Engineer: The target is the ribosomal processing cysteine protease Prp, from the Terrabacteria group: MTTYYIERKTNEALIEVKGHAGCGTSGHDIVCAAISMACQMTANLIDKLDLRYNILDLVCEEGYFRLQVKTDNHVVLGIFDNLEEHLIELHSQYPKYLKMKK

The starting nanobody is: QVQLQESGGGLVQAGGSLRLSCAASGSGFSINEMGWYRQAPGKEREFVAAIRSGGRTKYADSVKGRFTISRDNAKNTVYLQMNSLKPEDTAVYYCAVLARRRYLNSYWGQGTQVTVSS

Predicted structure:
Amino acid sequence: MTTYYIERKTNEALIEVKGHAGCGTSGHDIVCAAISMACQMTANLIDKLDLRYNILDLVCEEGYFRLQVKTDNHVVLGIFDNLEEHLIELHSQYPKYLKMKK
Amino acid sequence: QVQLQESGGGLVQAGGSLRLSCAASGSGFSINEMGWYRQAPGKEREFVAAIRSGGRTKYADSVKGRFTISRDNAKNTVYLQMNSLKPEDTAVYYCAVLARRRYLNSYWGQGTQVTVSS
């Protein structure tokens, strides 16, 4: 089981993924692999685009991912939104593997 | 894990200078970027300066021309030379590192106080 949590504030956004998947995975199913790749690509893309100064926190471990960003940059916000949309879709398709934390 | 040791903070008069240092220690990591953020009382943490592993630098507009970031790759140490200090530069300065072991992570120092008196 993997859970994801999303919080949006006026100037900040947070996503947290934990359980069998995060940046790395302890699970071997395709859902864990998809979650892990999505989290890693998101972190790497922010770094590749030189948007590090918008990162407030980035934790990337096996079974854990946390990304907290300032939302004053349209590109960073778009990257964050893209990850959220993919997690929502994975939750919709694989509700036994990925759940939204309230 | 990556551990960060900051030094060089203190009390200085307006117009003066300080040099901050931050050494990154640990094994099995590569550093993509090192830099500095600051937080004044009652304000949000803000970006100050950063230097990439290839040497490219970036500065907040408020410090351009006054602050210089540099690094010593052999020591995994970043420096912030702060010249022409103003009272509004008073803040806790945090070392920040973006580094990869297996995955990319951000790491933060505990902070060092810089106080600029008029």

How does it sit?

Analyst: Every structure and binding outcome here is computed, and none is measured. Numbering runs sequentially along each chain, without an antibody scheme.

The binder's CDR3 lies along the target strand from L56 to E61. Binder S106 pairs backbone to backbone with target L58, while binder N105 and framework W108 hydrogen-bond to the same strand. Nearby, binder E33, Y37, F47, K58 and L98 gather around the target's helical R52 and Y53. This design is our first reference, the best so far against which a variant is compared.

Engineer: I'm thinking about R100Q, Y103T and S106F for the binder. Worth it?

Analyst: Probably not; binding is predicted to fall sharply, with no reliable pose. In the reference, binder R100 hydrogen-bonds to target N44, and binder Y103 rests against target C23, G24, Q40, C60 and E61. Threonine covers less surface, and phenylalanine at 106 might crowd the strand, but these replacements can't be judged separately.

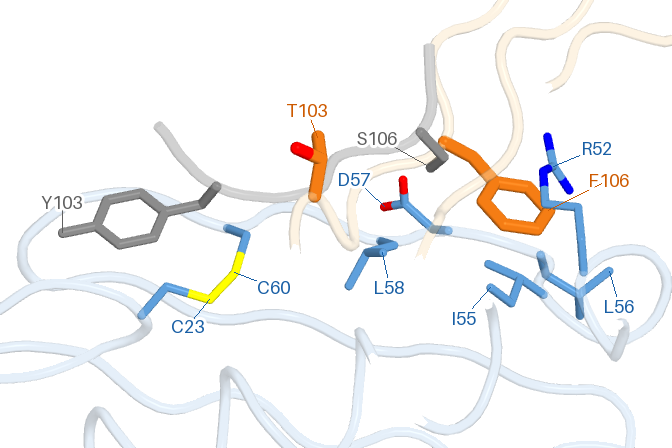
Y103T and S106F overlaid on the reference pose near target C23, L58 and C60, with old side chains gray, new ones orange and target residues blue. These views use one predicted model apiece and draw its polar contacts as dashes; the description keeps to bonds found in a majority of the models.

Engineer: After N32R and Y103V, does the binder bind more or less avidly?

Analyst: Much less avidly, the prediction suggests, and its placement is uncertain. Binder N32 in CDR1 hydrogen-bonds to target D47. Arginine suits that acid in charge but may be too long, while valine lacks the broad ring of binder Y103. Either could matter.

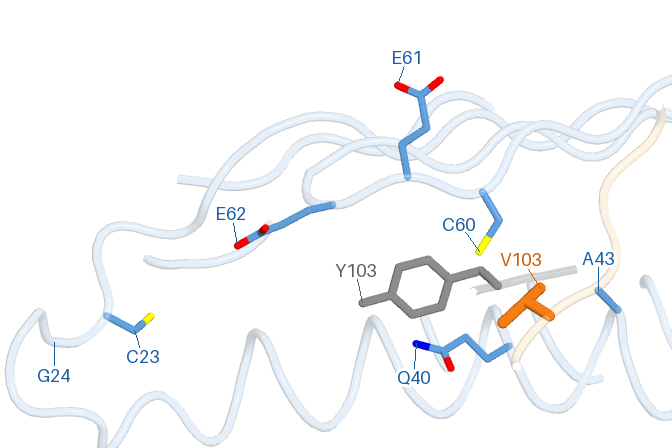
Y103V beside target C23, Q40 and C60.

Engineer: Which direction does affinity move with Y103H and L104G?

Analyst: Steeply downward in the model, without a dependable pose. Histidine is a smaller, more polar ring, and glycine removes the binder side chain lying against target D47 and L58. Together they may leave CDR3 too loose.

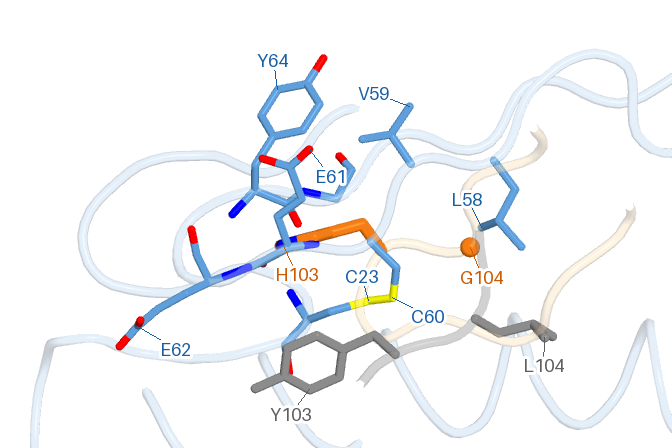
Y103H and L104G overlaid on the reference pose near target C23, L58 and C60.

Engineer: Are N32L, E33D and Y103F worth making?

Analyst: Probably not; a large loss is predicted, with no trustworthy pose. Leucine's side chain can't keep the hydrogen bond to target D47, aspartate shortens the acid that forms a salt bridge with target R52, and phenylalanine drops a hydroxyl. Their individual effects are unclear.

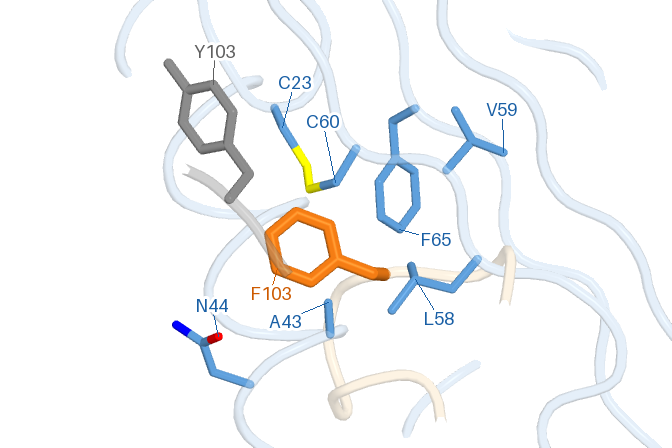
Y103F overlaid on the reference pose near target C23, N44 and C60.

Engineer: With E33G, A96F and L104F, is binding more or less avid?

Analyst: Far less, by prediction, and the pose is unresolved. Glycine gives up the salt bridge to target R52. Binder A96 only grazes that arginine and L104 already meets target L58, so rings at these CDR3 positions may lack room.

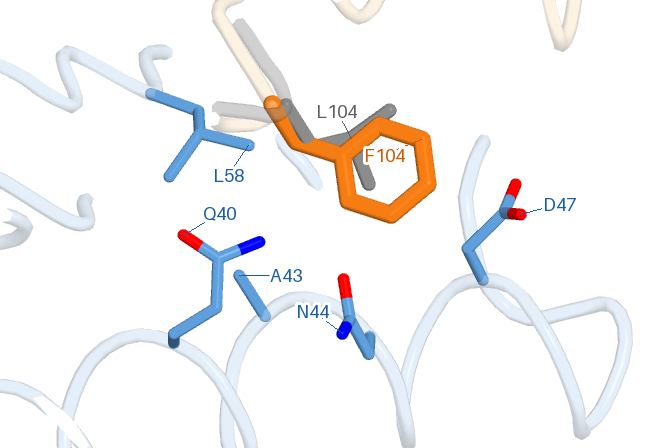
L104F beside target N44, D47 and L58.

Engineer: Where does affinity go with R56K, L104Y and S106G?

Analyst: Well down in the prediction, with no settled pose. Binder R56 in CDR2 hardly reaches target D50, and lysine keeps its charge. I would sooner suspect the added bulk or flexibility beside target L58, though neither is isolated here.

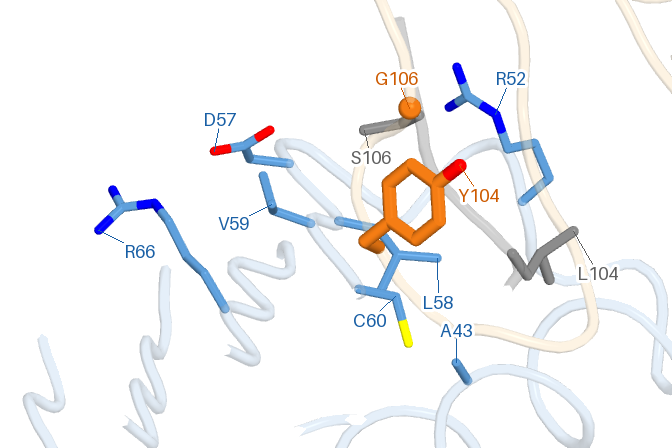
L104Y and S106G overlaid on the reference pose near target D57, L58 and C60.

Engineer: Is it worth making R52G, R56P and L98D in the binder?

Analyst: Probably not; predicted binding drops heavily, and no pose is convincing. Glycine removes binder R52's salt bridge with target D47, proline constrains CDR2, and aspartate at 98 would put an acid beside that same D47. All could contribute.

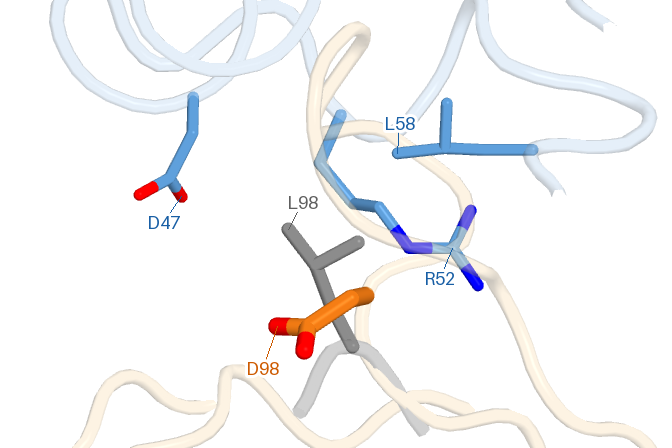
L98D overlaid on the reference pose near target D47, R52 and L58.

Engineer: After L98I alone, does it bind more or less avidly?

Analyst: Much less avidly, according to the model, which can't place it reliably. Binder L98 lies against target D47 and R52. Isoleucine is similarly hydrophobic but branches closer to the backbone, so shape probably matters here.

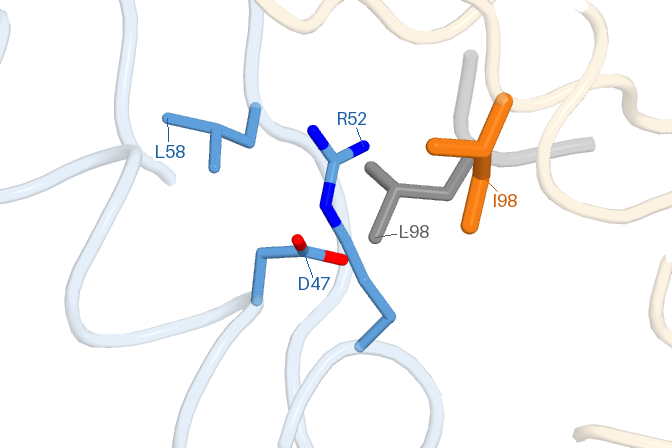
L98I beside target D47, R52 and L58.

Engineer: Which way does affinity move with just S106G?

Analyst: Sharply downward, as computed, leaving the pose in doubt. Binder S106 touches target L58 and hydrogen-bonds to its backbone. Glycine could still pair through its own backbone, but having no side chain may make that pairing less stable.

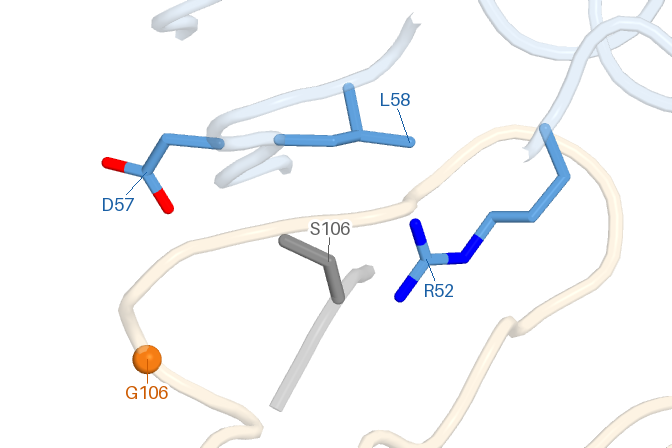
S106G overlaid on the reference pose near target R52, D57 and L58.

Engineer: I'm considering N105T. Worth it?

Analyst: Probably, yes. A gain in binding is predicted. Like asparagine, threonine sits against target V59 and C60 and bonds to the C60 backbone, but it also bonds to the backbone of target L58. Its branched shape favors strands, which may help.

Binder Y37, R45 and Y103 gain hydrogen bonds to target I55, L56 and E62 respectively, although binder L104 and S106 lose their packing against target L58. This becomes the reference.

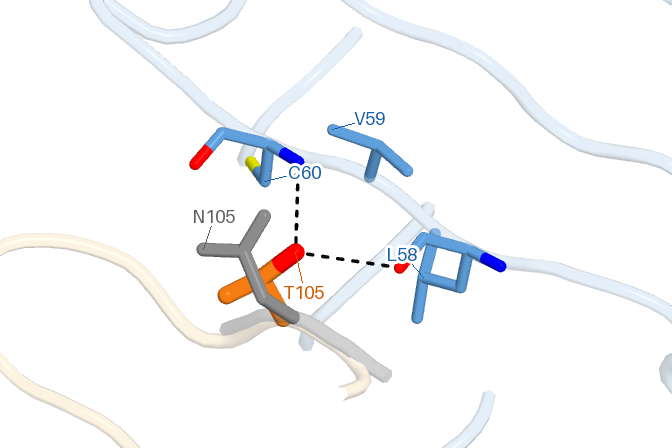
N105T beside target L58, V59 and C60.

Engineer: After R52K, Y103F and T105N, is the binder more or less avid?

Analyst: Less avid, the prediction says. Binder K52 keeps the salt bridges that the arginine now makes with target D47 and D50. Binder F103 preserves the ring's packing but loses the hydrogen bond to target E62, and N105 gives up the one to target L58. Those losses may explain the decline, so the reference keeps T105.

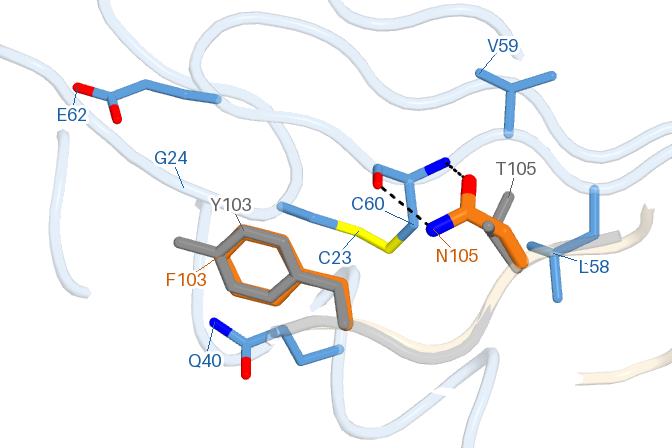
Y103F and T105N beside target C23, L58, C60 and E62.

Engineer: Which direction does affinity take with E33D by itself?

Analyst: Far downward in the model, with no credible pose. In this reference, binder E33 lies against target R52 and near the like-charged target D50. A shorter acid may fit poorly with these surroundings, but the contacts don't explain so large a fall.

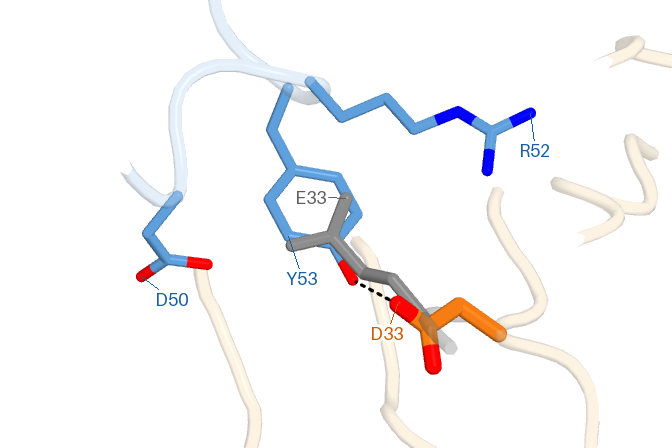
E33D beside target D50, R52 and Y53.

Engineer: Would L98W, T105N and S106I be worth it?

Analyst: Probably, yes; binding is predicted to improve. Binder W98 leaves target D47 and spreads over target R52, I55 and L58, a surface that suits a large ring. Binder I106 loses serine's side-chain hydrogen bonds but keeps the backbone pairing and nestles against target D57 and L58. Binder N105 retains its bond to target C60, though not L58.

Binder E33 also regains its salt bridge with target R52, and binder N32 switches to that arginine. Better packing plausibly drives the gain, though no single replacement earns the credit. All three enter the reference.

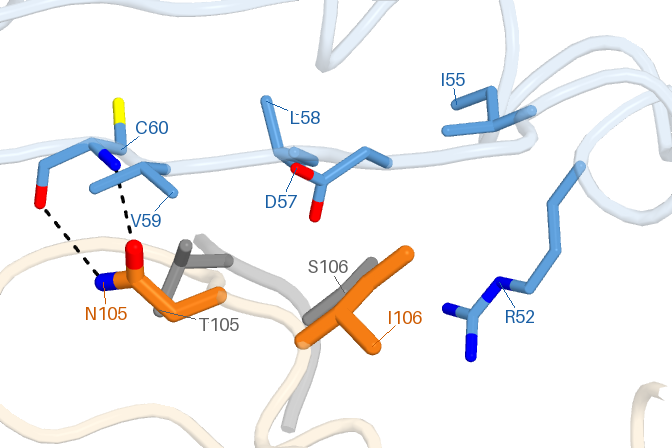
T105N and S106I beside target D57, L58 and C60.

Engineer: With N105V and I106W, does it bind more or less avidly?

Analyst: Far less avidly, as modelled, and without a secure pose. Valine has no polar group for bonding to the target's C60 backbone, and tryptophan may be too large for isoleucine's place by target D57 and L58.

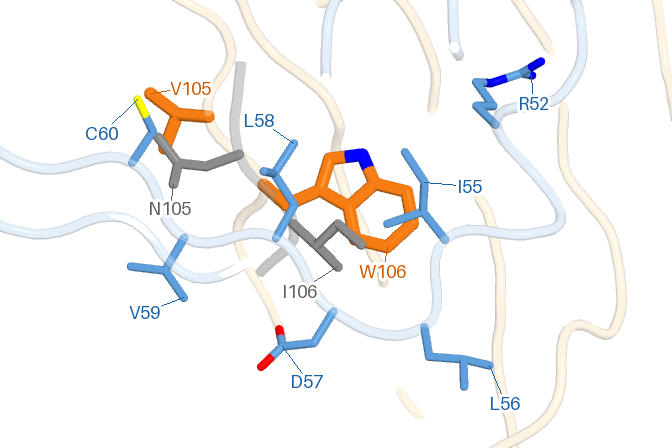
N105V and I106W beside target D57, L58 and C60.

Engineer: Which way does affinity move with R56I, W98D and Y103S?

Analyst: Strongly downward in the prediction, with the placement uncertain. Isoleucine forfeits the salt bridge binder R56 now makes with target D50, and two broad rings become small polar groups. Lost packing is a likely contributor.

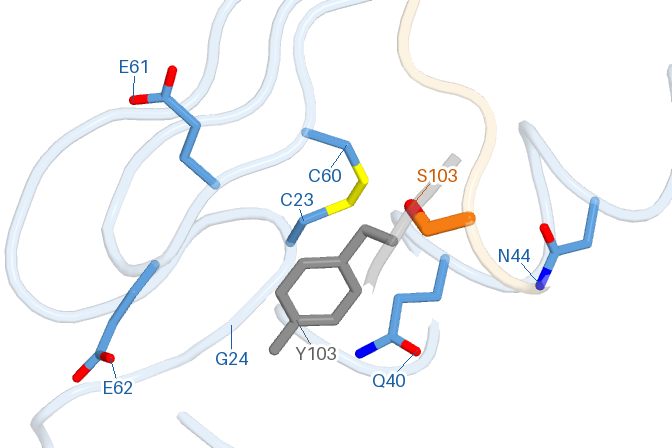
Y103S overlaid on the reference pose near target C23, Q40 and C60.

Engineer: I'm thinking about E33D with L104M. Worth it?

Analyst: Probably, yes. A large gain is predicted. Binder D33 keeps the packing and salt bridge with target R52 and adds a hydrogen bond to target Y53, which binder A50 now touches too. Binder M104 gives up leucine's contact with target D47 and only brushes target R52, L58 and C60. Binder R52 loses its salt bridges to target D47 and D50.

E33D alone fares badly in the earlier reference, so its effect seems to depend on its neighbors, perhaps W98 or the flexible methionine. Both replacements join the reference.

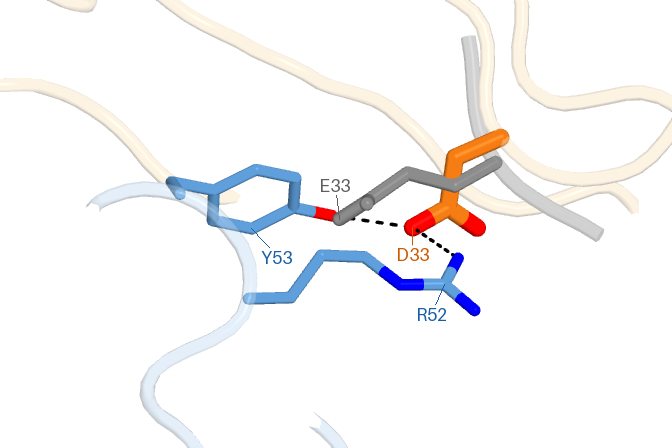
E33D beside target R52 and Y53.

Engineer: After M104L, N105V and I106W, is binding more or less avid?

Analyst: Much less, the model suggests, and it finds no firm pose. The same valine and tryptophan again accompany a large loss, possibly by disturbing the fit along target D57 to C60. That leaves methionine's own contribution unknown.

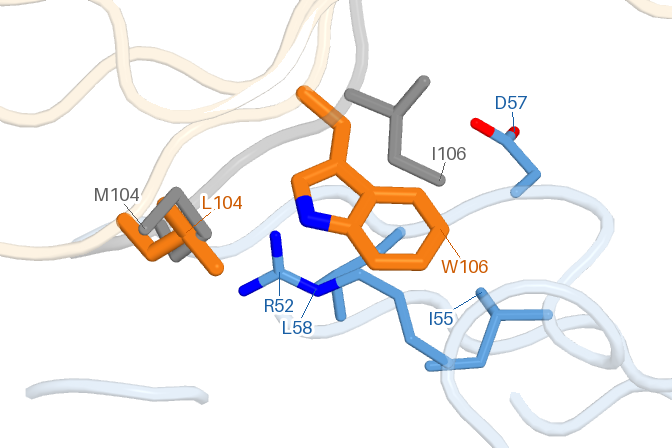
M104L and I106W overlaid on the reference pose near target R52, D57 and L58.

Engineer: Where does affinity head with A50M, W98R and I106Q?

Analyst: Steeply down, by prediction, with a doubtful pose. Binder A50 and W98 now both touch target Y53, which methionine might crowd. Arginine at 98 would face the like-charged target R52, and glutamine makes the contact with target L58 more polar. Any of these could hurt.

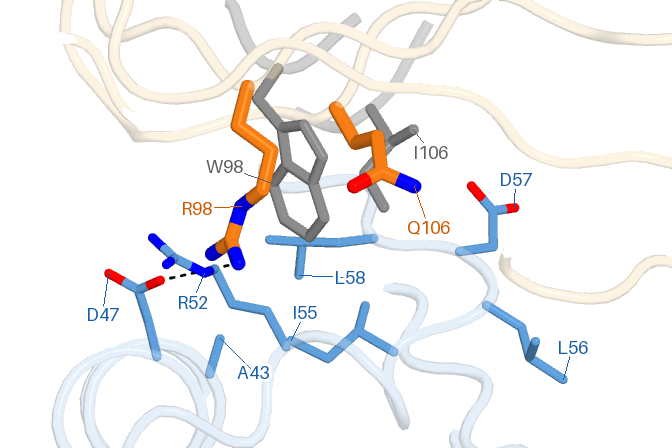
W98R and I106Q beside target R52, D57 and L58.

Engineer: Is K58P in the binder worth it?

Analyst: Not for binding; essentially no change is expected. Proline at this CDR2 position rests against target Y53 as lysine does, suggesting the charge is dispensable. Binder R52 recovers a salt bridge to target D50 without evident benefit. The reference keeps K58.

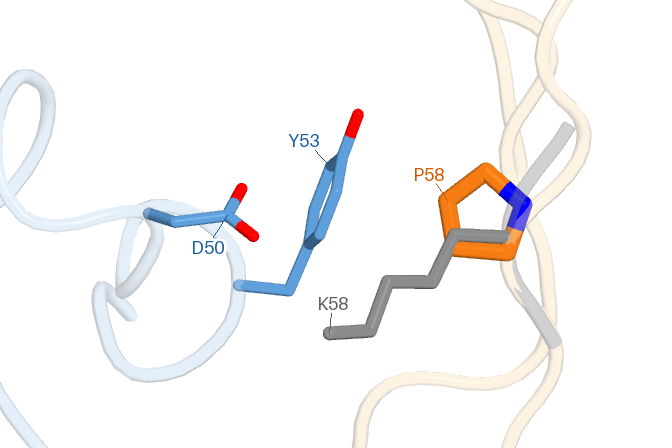
K58P beside target D50 and Y53.

Engineer: Which design comes out best overall?

Analyst: The one carrying E33D, L98W, L104M and S106I. It has a confidently modelled interface and is predicted to bind far better than the start.

Its sequence is: QVQLQESGGGLVQAGGSLRLSCAASGSGFSINDMGWYRQAPGKEREFVAAIRSGGRTKYADSVKGRFTISRDNAKNTVYLQMNSLKPEDTAVYYCAVWARRRYMNIYWGQGTQVTVSS

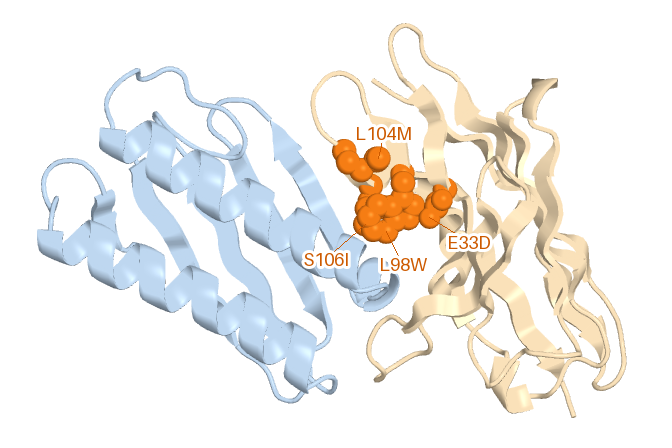
The whole final complex, with the target pale blue, the binder pale orange and side chains that differ from the start as orange spheres.

Engineer: So what does this target want from a binder?

Analyst: The predictions favor covering two neighboring surfaces. Along the target's L56 to E61 strand, they favor backbone pairing with L58 and a moderately sized hydrophobic side chain, isoleucine, at binder 106. Asparagine or threonine at binder 105 bonds to target C60, and binder Y103 supplies a broad ring against target C23, C60 and E61. Binder framework residues Y37, R45 and W108 add hydrogen bonds around target I55 to D57.

At target R52 and Y53, they favor tryptophan at binder 98 and an acid at 33, with binder F47, A50 and K58 flanking the tyrosine. Aspartate at 33 is favored only in the design that also has W98, M104 and I106.

The clearest replacements to avoid are isoleucine at binder 98 and glycine at 106, each predicted to be damaging alone. Charges at 98, small residues at 103, valine at 105 and aromatic rings at 104 or 106 also look unfavorable, but that evidence comes only from combined replacements.